Edits to a nanobody against GMP synthase

The target is GMP synthase (glutamine-hydrolyzing) from Phycisphaeraceae, possibly a single domain of the enzyme.

Target sequence: MAIVVTEHHPLETAARLGEILRDHGHRLRVVKLHAGDSLPEDLDNIDGLVSMGGPMGVAETDQHDWIEPEMAFIKQAHDAGLPVTGICLGAQLIAKALGGEVATMDQPEIGWGEVETSFFGTVDPILFGVPWKTPQFHAHGDEVTKCPPGGTPIPLMSTKACKAQAFRVGMTTYGFQFHFEWNRELIGTFLETFKDWVTRSGFDADRVRSECDSRYDLYRHIGDRLCENLSTLVYPLDKRRSA

Starting nanobody, numbered sequentially along the chain: QVQLVESGGGLVQAGDSLRLSCAASGRTISDFYMAWFRQAPGKEREFVAAITKGGKVTYYADSVRGRFTISKDNAKNTVNLRMNSLKSEDTAIYYCAALEFYYGGWHKFPGFYDYWGQGTQVTVSS

Backbone model:
Amino acid sequence: MAIVVTEHHPLETAARLGEILRDHGHRLRVVKLHAGDSLPEDLDNIDGLVSMGGPMGVAETDQHDWIEPEMAFIKQAHDAGLPVTGICLGAQLIAKALGGEVATMDQPEIGWGEVETSFFGTVDPILFGVPWKTPQFHAHGDEVTKCPPGGTPIPLMSTKACKAQAFRVGMTTYGFQFHFEWNRELIGTFLETFKDWVTRSGFDADRVRSECDSRYDLYRHIGDRLCENLSTLVYPLDKRRSA
Amino acid sequence: QVQLVESGGGLVQAGDSLRLSCAASGRTISDFYMAWFRQAPGKEREFVAAITKGGKVTYYADSVRGRFTISKDNAKNTVNLRMNSLKSEDTAIYYCAALEFYYGGWHKFPGFYDYWGQGTQVTVSS
Repeated sequence: MAIVVTEHHPLETAARLGEILRDHGHRLRVVKLHAGDSLPEDLDNIDGLVSMGGPMGVAETDQHDWIEPEMAFIKQAHDAGLPVTGICLGAQLIAKALGGEVATMDQPEIGWGEVETSFFGTVDPILFGVPWKTPQFHAHGDEVTKCPPGGTPIPLMSTKACKAQAFRVGMTTYGFQFHFEWNRELIGTFLETFKDWVTRSGFDADRVRSECDSRYDLYRHIGDRLCENLSTLVYPLDKRRSA
Repeated sequence: QVQLVESGGGLVQAGDSLRLSCAASGRTISDFYMAWFRQAPGKEREFVAAITKGGKVTYYADSVRGRFTISKDNAKNTVNLRMNSLKSEDTAIYYCAALEFYYGGWHKFPGFYDYWGQGTQVTVSS
């Protein structure tokens, strides 16, 4: 039994989420769609799905042949009641696959920013121990503009720029537009690799990098709490192993 | 390097149709995400329409959706903008733009585009 992790770019791995899932005894099956790996043919021996970020848009189906197959796989896993989590692009893929809408923002959201918890977020166990306002890392130019049916009336978390920073569909499908899983080294590598995009978007990559010194420790602590909640509440090991 | 030259602008009446063309030279348009932007006097340059490298996926500003159509013609190496049901608010200089490499969310932001045409004037009288 394994959790399938879909990757869309070499830099955007499961990172700290993957480490914490493994620490809780989960086996991860990494599927590198950007490198031509194939998705599983069925759900046999699959405990759940985690879909990572990437620089693609969900509508770019003529550029990336894995987009439509991955959305179909997400829907299949969701309809079967398997846990599904998406981060950044993965959240957008979930939204699109399940009847939501995704569109390009008026301006990208990049760097350090506080994510605020809605009323529905305050009562969702996934956010227990997560403060009402939390500094997180942002790196996206698209957003979920309409969450899929079957979730809460409004998203679980938001920023001023993006109303759907976290959302739930059904009981165990979650999308997170922000990055809570990146370690300090990955943040630095992202800012170096995509410096041109960051600068053209109107942000100062060097300033964002220097802000790690004051922002990263709290970000990591809160992000680790969220990874722990996902690992224990959404992907409970004991139910799967006893079957 | 790619050079872009727009044509097809002019003076028309409200309700009329107009077709803009953007001719590319030096490189093939299949290498680029392509877009049309426009700029009215005293306003900032704004997104109109965009099309992916493969030509199958299109994006439109809300103000033009259903009225304008962007397309690629790989044989002629052109990107076209068919503009129907023109309004006085559509009066602007229309610019063709190209982007070769991009991180997601690309189409709305004129600052992402590396190559620009000189523009063609569209004037819609009421």

All structures and binding effects described here are predicted by computation, and none has been measured.

The first variant carries K56→G and V57→T in CDR2, with F109→I and G111→N in CDR3, and is predicted to improve binding. Valine 57 only rested against target A59, whereas the similarly shaped threonine hydrogen-bonds to the A59 backbone and to target D62. G56 keeps the backbone hydrogen bond to D62, and N111 forms one with target R200. I109 touches only P108 of the target's D106–P108 stretch. The added hydrogen bonds plausibly outweigh the lost packing, and all four edits enter the baseline.

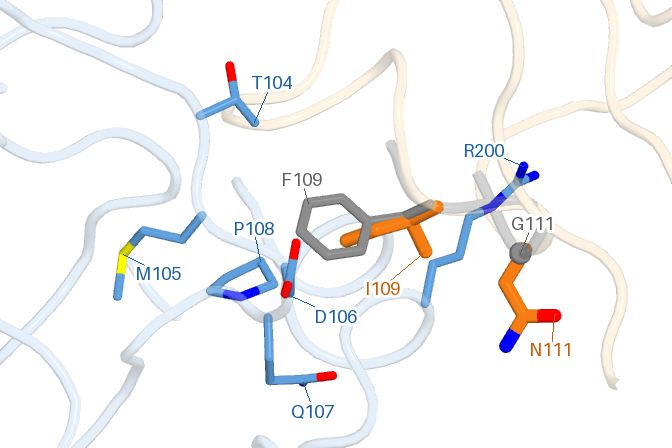
F109→I and G111→N beside target D106, Q107, P108 and R200, with old side chains gray, new ones orange and target residues blue. Only one of the repeated predictions is pictured each time, with dashes for its possible hydrogen bonds; the text goes by what most predictions agree on, which may be fewer bonds.

Y103→M with N111→Y, both in CDR3, gives a poorer predicted binder. Methionine lies against target W197, as tyrosine did, and also reaches R200, while Y111 preserves the backbone bond to R200. Binder T52 loses its hydrogen bond to target D62, but new contacts appear elsewhere, so the cause is unclear. The baseline stands.

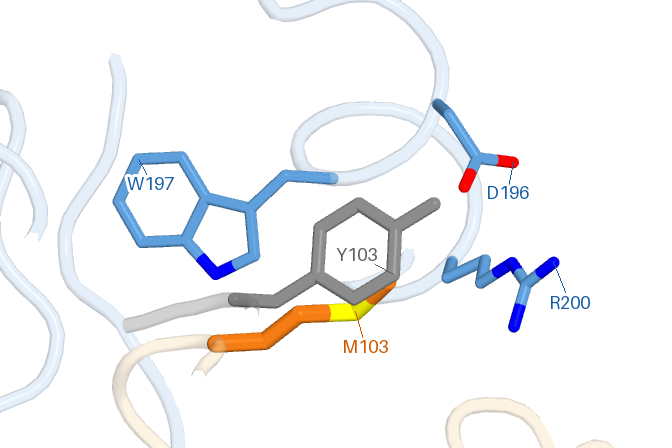
Y103→M with target D196, W197 and R200.

With Y33→V in CDR1 and Y102→R in CDR3, computed binding goes down. Y102 packed against target P55, M56 and E60 and hydrogen-bonded to the backbone of target G57. Arginine trades all of this for a salt bridge with E60, which may be too little to replace a well-seated ring. Y33 only grazed the target, and valine makes no lasting contact. Neither edit is kept.

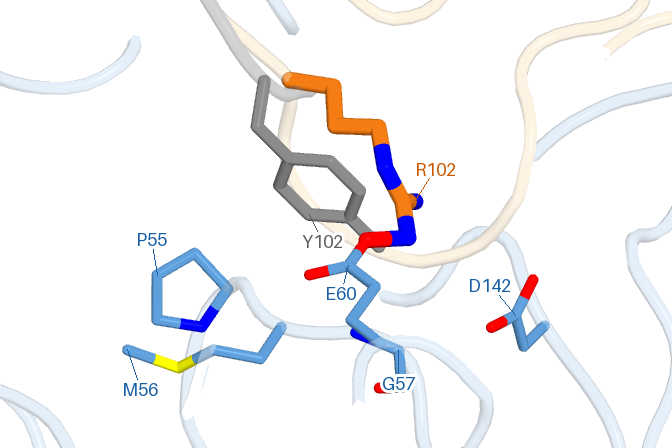
Y102→R with target P55, M56, G57, E60 and D142.

The variant pairing G56→N with Y103→F is expected to be a much weaker binder. N56 retains the backbone bond to target D62. F103, lacking the hydroxyl, extends from target W197 into a largely nonpolar pocket that includes P55, A139, F190 and F194. Meanwhile binder G104 loses its backbone bond to W197, and binder Y102 and I109 lose packing on target E60 and P108. Filling the pocket may pull CDR3 out of position, although the two edits cannot be separated. Both are dropped.

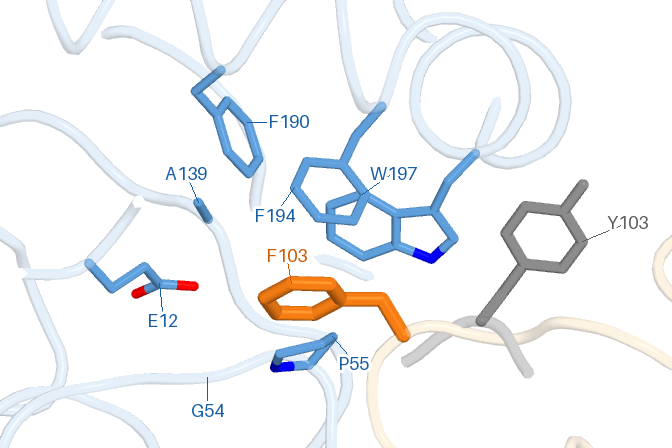
Y103→F with target G54, P55, A139, F190, F194 and W197.

T57→G combined with Y102→E underperforms badly in silico. The complex cannot be placed with confidence, so the new contacts are unknown. Glycine removes the hydroxyl suited to target A59 and D62, and glutamate puts a negative charge where a ring lay against target E60. Either could be damaging, and the baseline is unchanged.

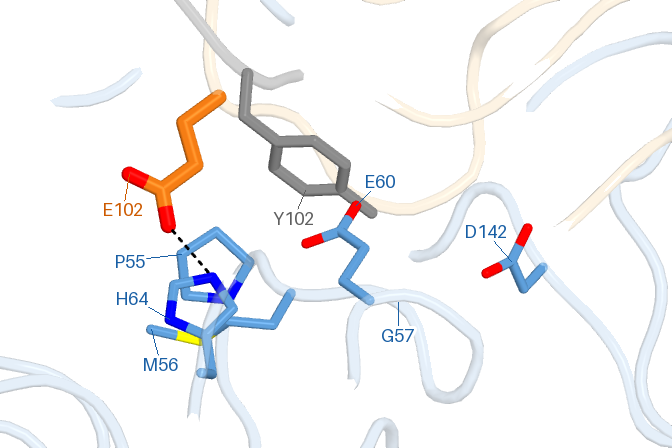
Y102→E with target P55, M56, G57, E60 and D142.

K53→P in CDR2 and W106→N in CDR3 together yield a better predicted binder. Proline packs against target Q63, which lysine only brushed. N106 gives up the tryptophan's hydrogen bond to target E60 and sits loosely near W197. Binder T52 and Y59 now pack on E60, and binder T57 on target A59, suggesting that a stiffer loop or the removal of a bulky side chain lets CDR2 settle closer. This variant becomes the baseline.

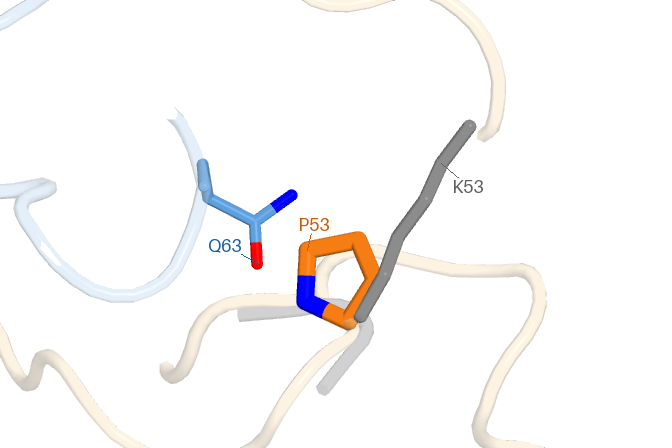
K53→P with target Q63.

The edits T52→D, G56→A and Y102→I are predicted to impair binding severely. The nanobody shifts on the target. Position 52 loses its hydrogen bond to target D62 and its packing on E60 and Q63, A56 loses the backbone bond to D62, and I102 leaves E60 for glancing contact around W197. Repulsion between the new aspartate and this acidic loop is one likely contributor. The variant is discarded.

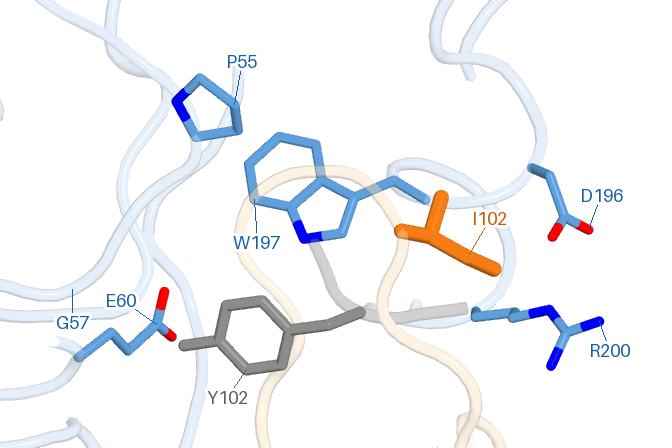
Y102→I with target P55, G57, E60, D196, W197 and R200.

Computed binding falls sharply with T57→G, H107→W, I109→F and N111→G, the last two being reversions to the starting residues. G57 holds only a backbone bond to target D62, where threonine also engaged A59 and E60, and the nearby binder residues T52 and Y59 lose contacts too. W107 scarcely reaches target T104, F109 packs on D106 instead of P108, and G111 loses the bond to R200. Both loops appear to loosen, and none of the edits is retained.

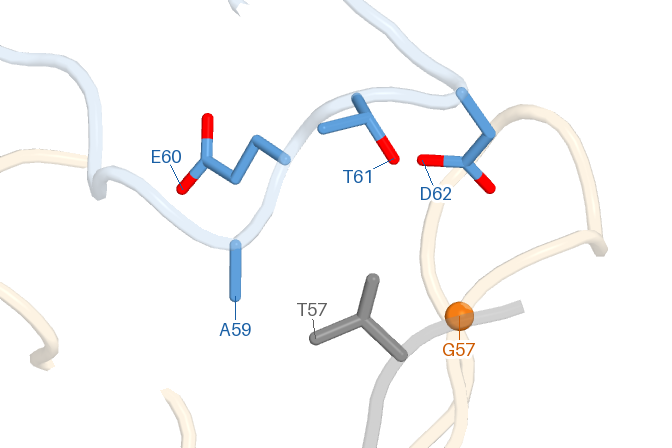
T57→G with target A59, E60, T61 and D62.

G54→N in CDR2 with G105→E in CDR3 makes a far poorer predicted binder. No reliable arrangement of the complex emerges. In the baseline, binder G54 bonds through its backbone to target Q63, and binder G105 lies near target D142. Asparagine may fit the CDR2 turn badly, or glutamate may be repelled by D142. Both glycines stay in the baseline.

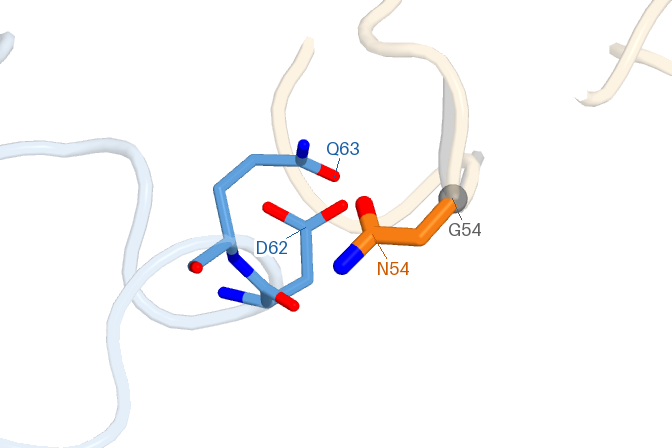
G54→N, laid onto the baseline's pose, with target D62 and Q63.

A variant with G54→A, Y103→P and F112→M outperforms the baseline in silico. Alanine packs on target D62 in place of the glycine's backbone bond to Q63. Proline keeps only the packing on target W197, giving up P55, F194 and a backbone bond. Methionine covers target W197, R200 and S201, as phenylalanine did, and adds a backbone bond to R200, while binder N111 loses its own. Proline may help by fixing the shape of CDR3, and flexible methionine by molding to the target helix, though neither is tested alone. All three edits carry forward.

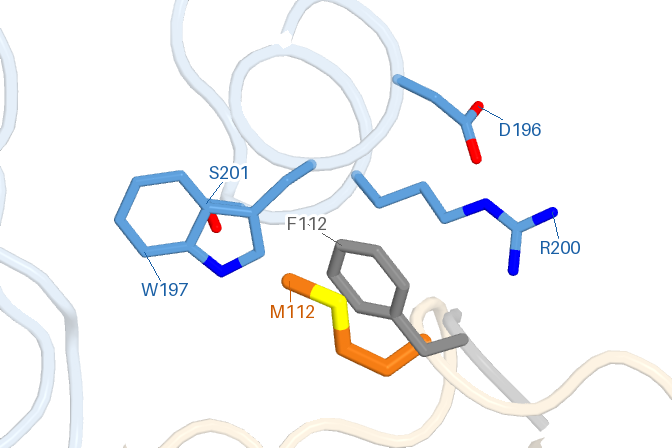
F112→M with target D196, W197, R200 and S201.

Computed binding goes up with L99→V and N106→S in CDR3. Position 99 has no persistent target contact in either form, so any effect there is presumably indirect. Serine hydrogen-bonds to target W197, against which asparagine merely packed. Binder P103 now reaches target F194, and binder N111 regains its bond to R200, consistent with a short polar side chain letting the loop sit closer. The baseline takes both edits.

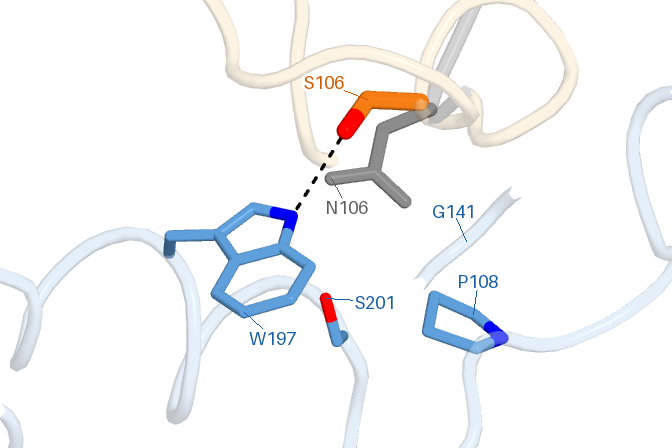
N106→S with target P108, G141, W197 and S201.

P53→A, A54→G and M112→L are together expected to give a weaker binder. A53 hardly meets target Q63, and G54 keeps a backbone bond to Q63 but no longer packs on D62. Branched leucine still touches target W197 and R200 but loses S201 and the backbone bond to R200. These small losses probably add up, and the baseline is retained.

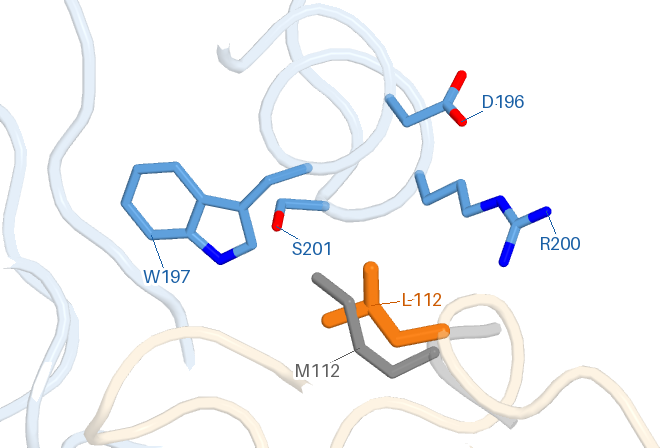
M112→L with target D196, W197, R200 and S201.

Three CDR3 edits, P103→E, G105→Q and M112→I, are predicted to impair binding. Glutamate still meets target F194 and W197, but a charge is likely unwelcome on these rings. Q105 gains a hydrogen bond to the backbone of target P55 and packs around it, yet the backbone bonds from binder 105 to target D142 and from binder G104 to P55 disappear. I112 keeps only R200. The new side-chain contacts seem not to repay these losses, and the edits are set aside.

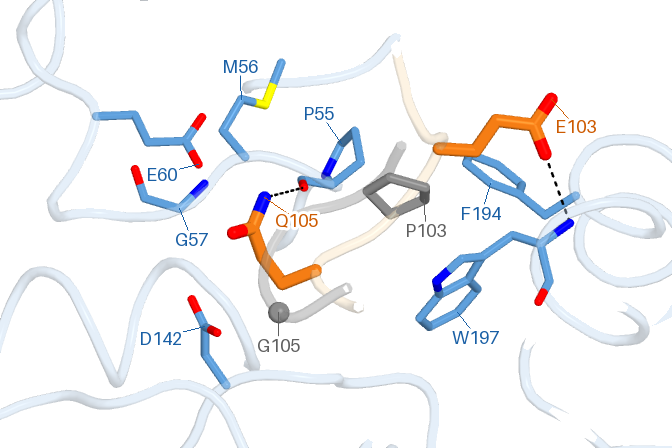
G105→Q and P103→E with target P55, M56, G57, E60, D142, F194 and W197.

The CDR2 variant T52→L, G55→A and G56→D underperforms in silico. Leucine preserves packing on target E60 and Q63 but has no hydroxyl to offer D62. D56 replaces a backbone bond to D62 with a like charge close beside it, and A55 makes no stable contact. Binder Y33 also detaches from E60. The loss of two hydrogen bonds to D62, plus repulsion, probably accounts for the decline. The baseline holds.

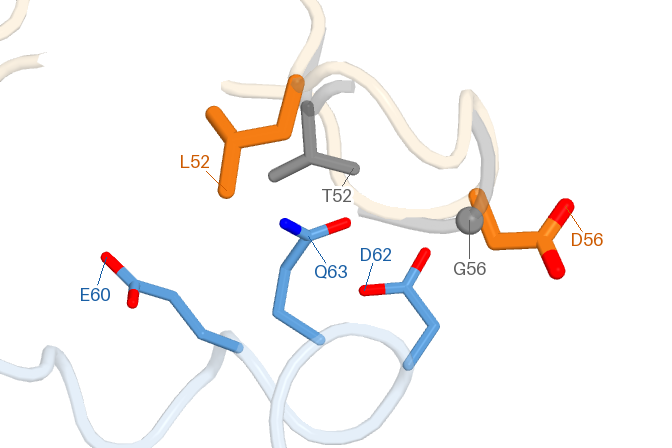
T52→L and G56→D with target E60, D62 and Q63.

Y33→W with N111→D is a poorer predicted binder. Tryptophan packs on target E60 without the tyrosine's hydrogen bond, and binder T52 and T57 lose their packing there, perhaps displaced by the larger ring. D111 keeps the asparagine's contacts with target R200 but forms no salt bridge despite the opposite charges. Neither edit is adopted.

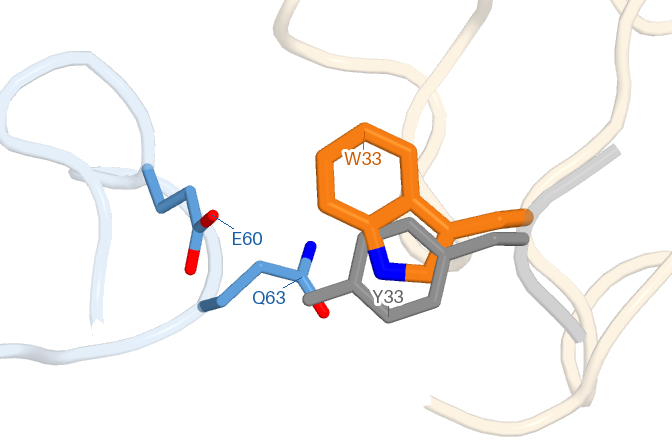
Y33→W with target E60 and Q63.

The best design is the baseline reached with L99→V and N106→S. It is expected to be a far stronger binder than the starting nanobody, and its interface is predicted with confidence.

Final sequence: QVQLVESGGGLVQAGDSLRLSCAASGRTISDFYMAWFRQAPGKEREFVAAITPAGGTTYYADSVRGRFTISKDNAKNTVNLRMNSLKSEDTAIYYCAAVEFYPGGSHKIPNMYDYWGQGTQVTVSS

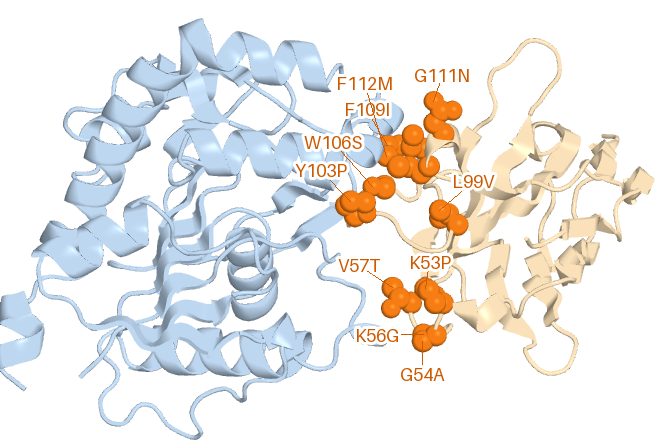
The final complex, with the target pale blue, the nanobody pale orange and side chains that differ from the start as orange spheres.

Because every variant combines edits, the preferences at single positions are inferences. At the target's acidic A59–Q63 loop, the predictions favor neutral hydrogen-bond donors: binder Y33 and Y59 for E60, and T52 and T57 for D62. Compact residues complete this contact, with proline at 53, alanine at 54 and glycine at 56.

At the target's F194–S201 helix, they favor proline at binder 103, a small hydroxyl at 106, asparagine at 111, an unbranched hydrophobic chain at 112 and D114 as a salt-bridge partner for R200. Binder G104 and G105 supply backbone bonds to target P55 and D142, while H107, K108 and I109 engage target T104, D106 and P108, respectively.

The predictions argue against acidic residues near target E60, D62 and D142, against removing the hydroxyls at binder 33, 52 and 57, and against enlarging binder G105. They also favor keeping Y102, since every variant replacing it fares worse, although it is not among the main contacts of the final design.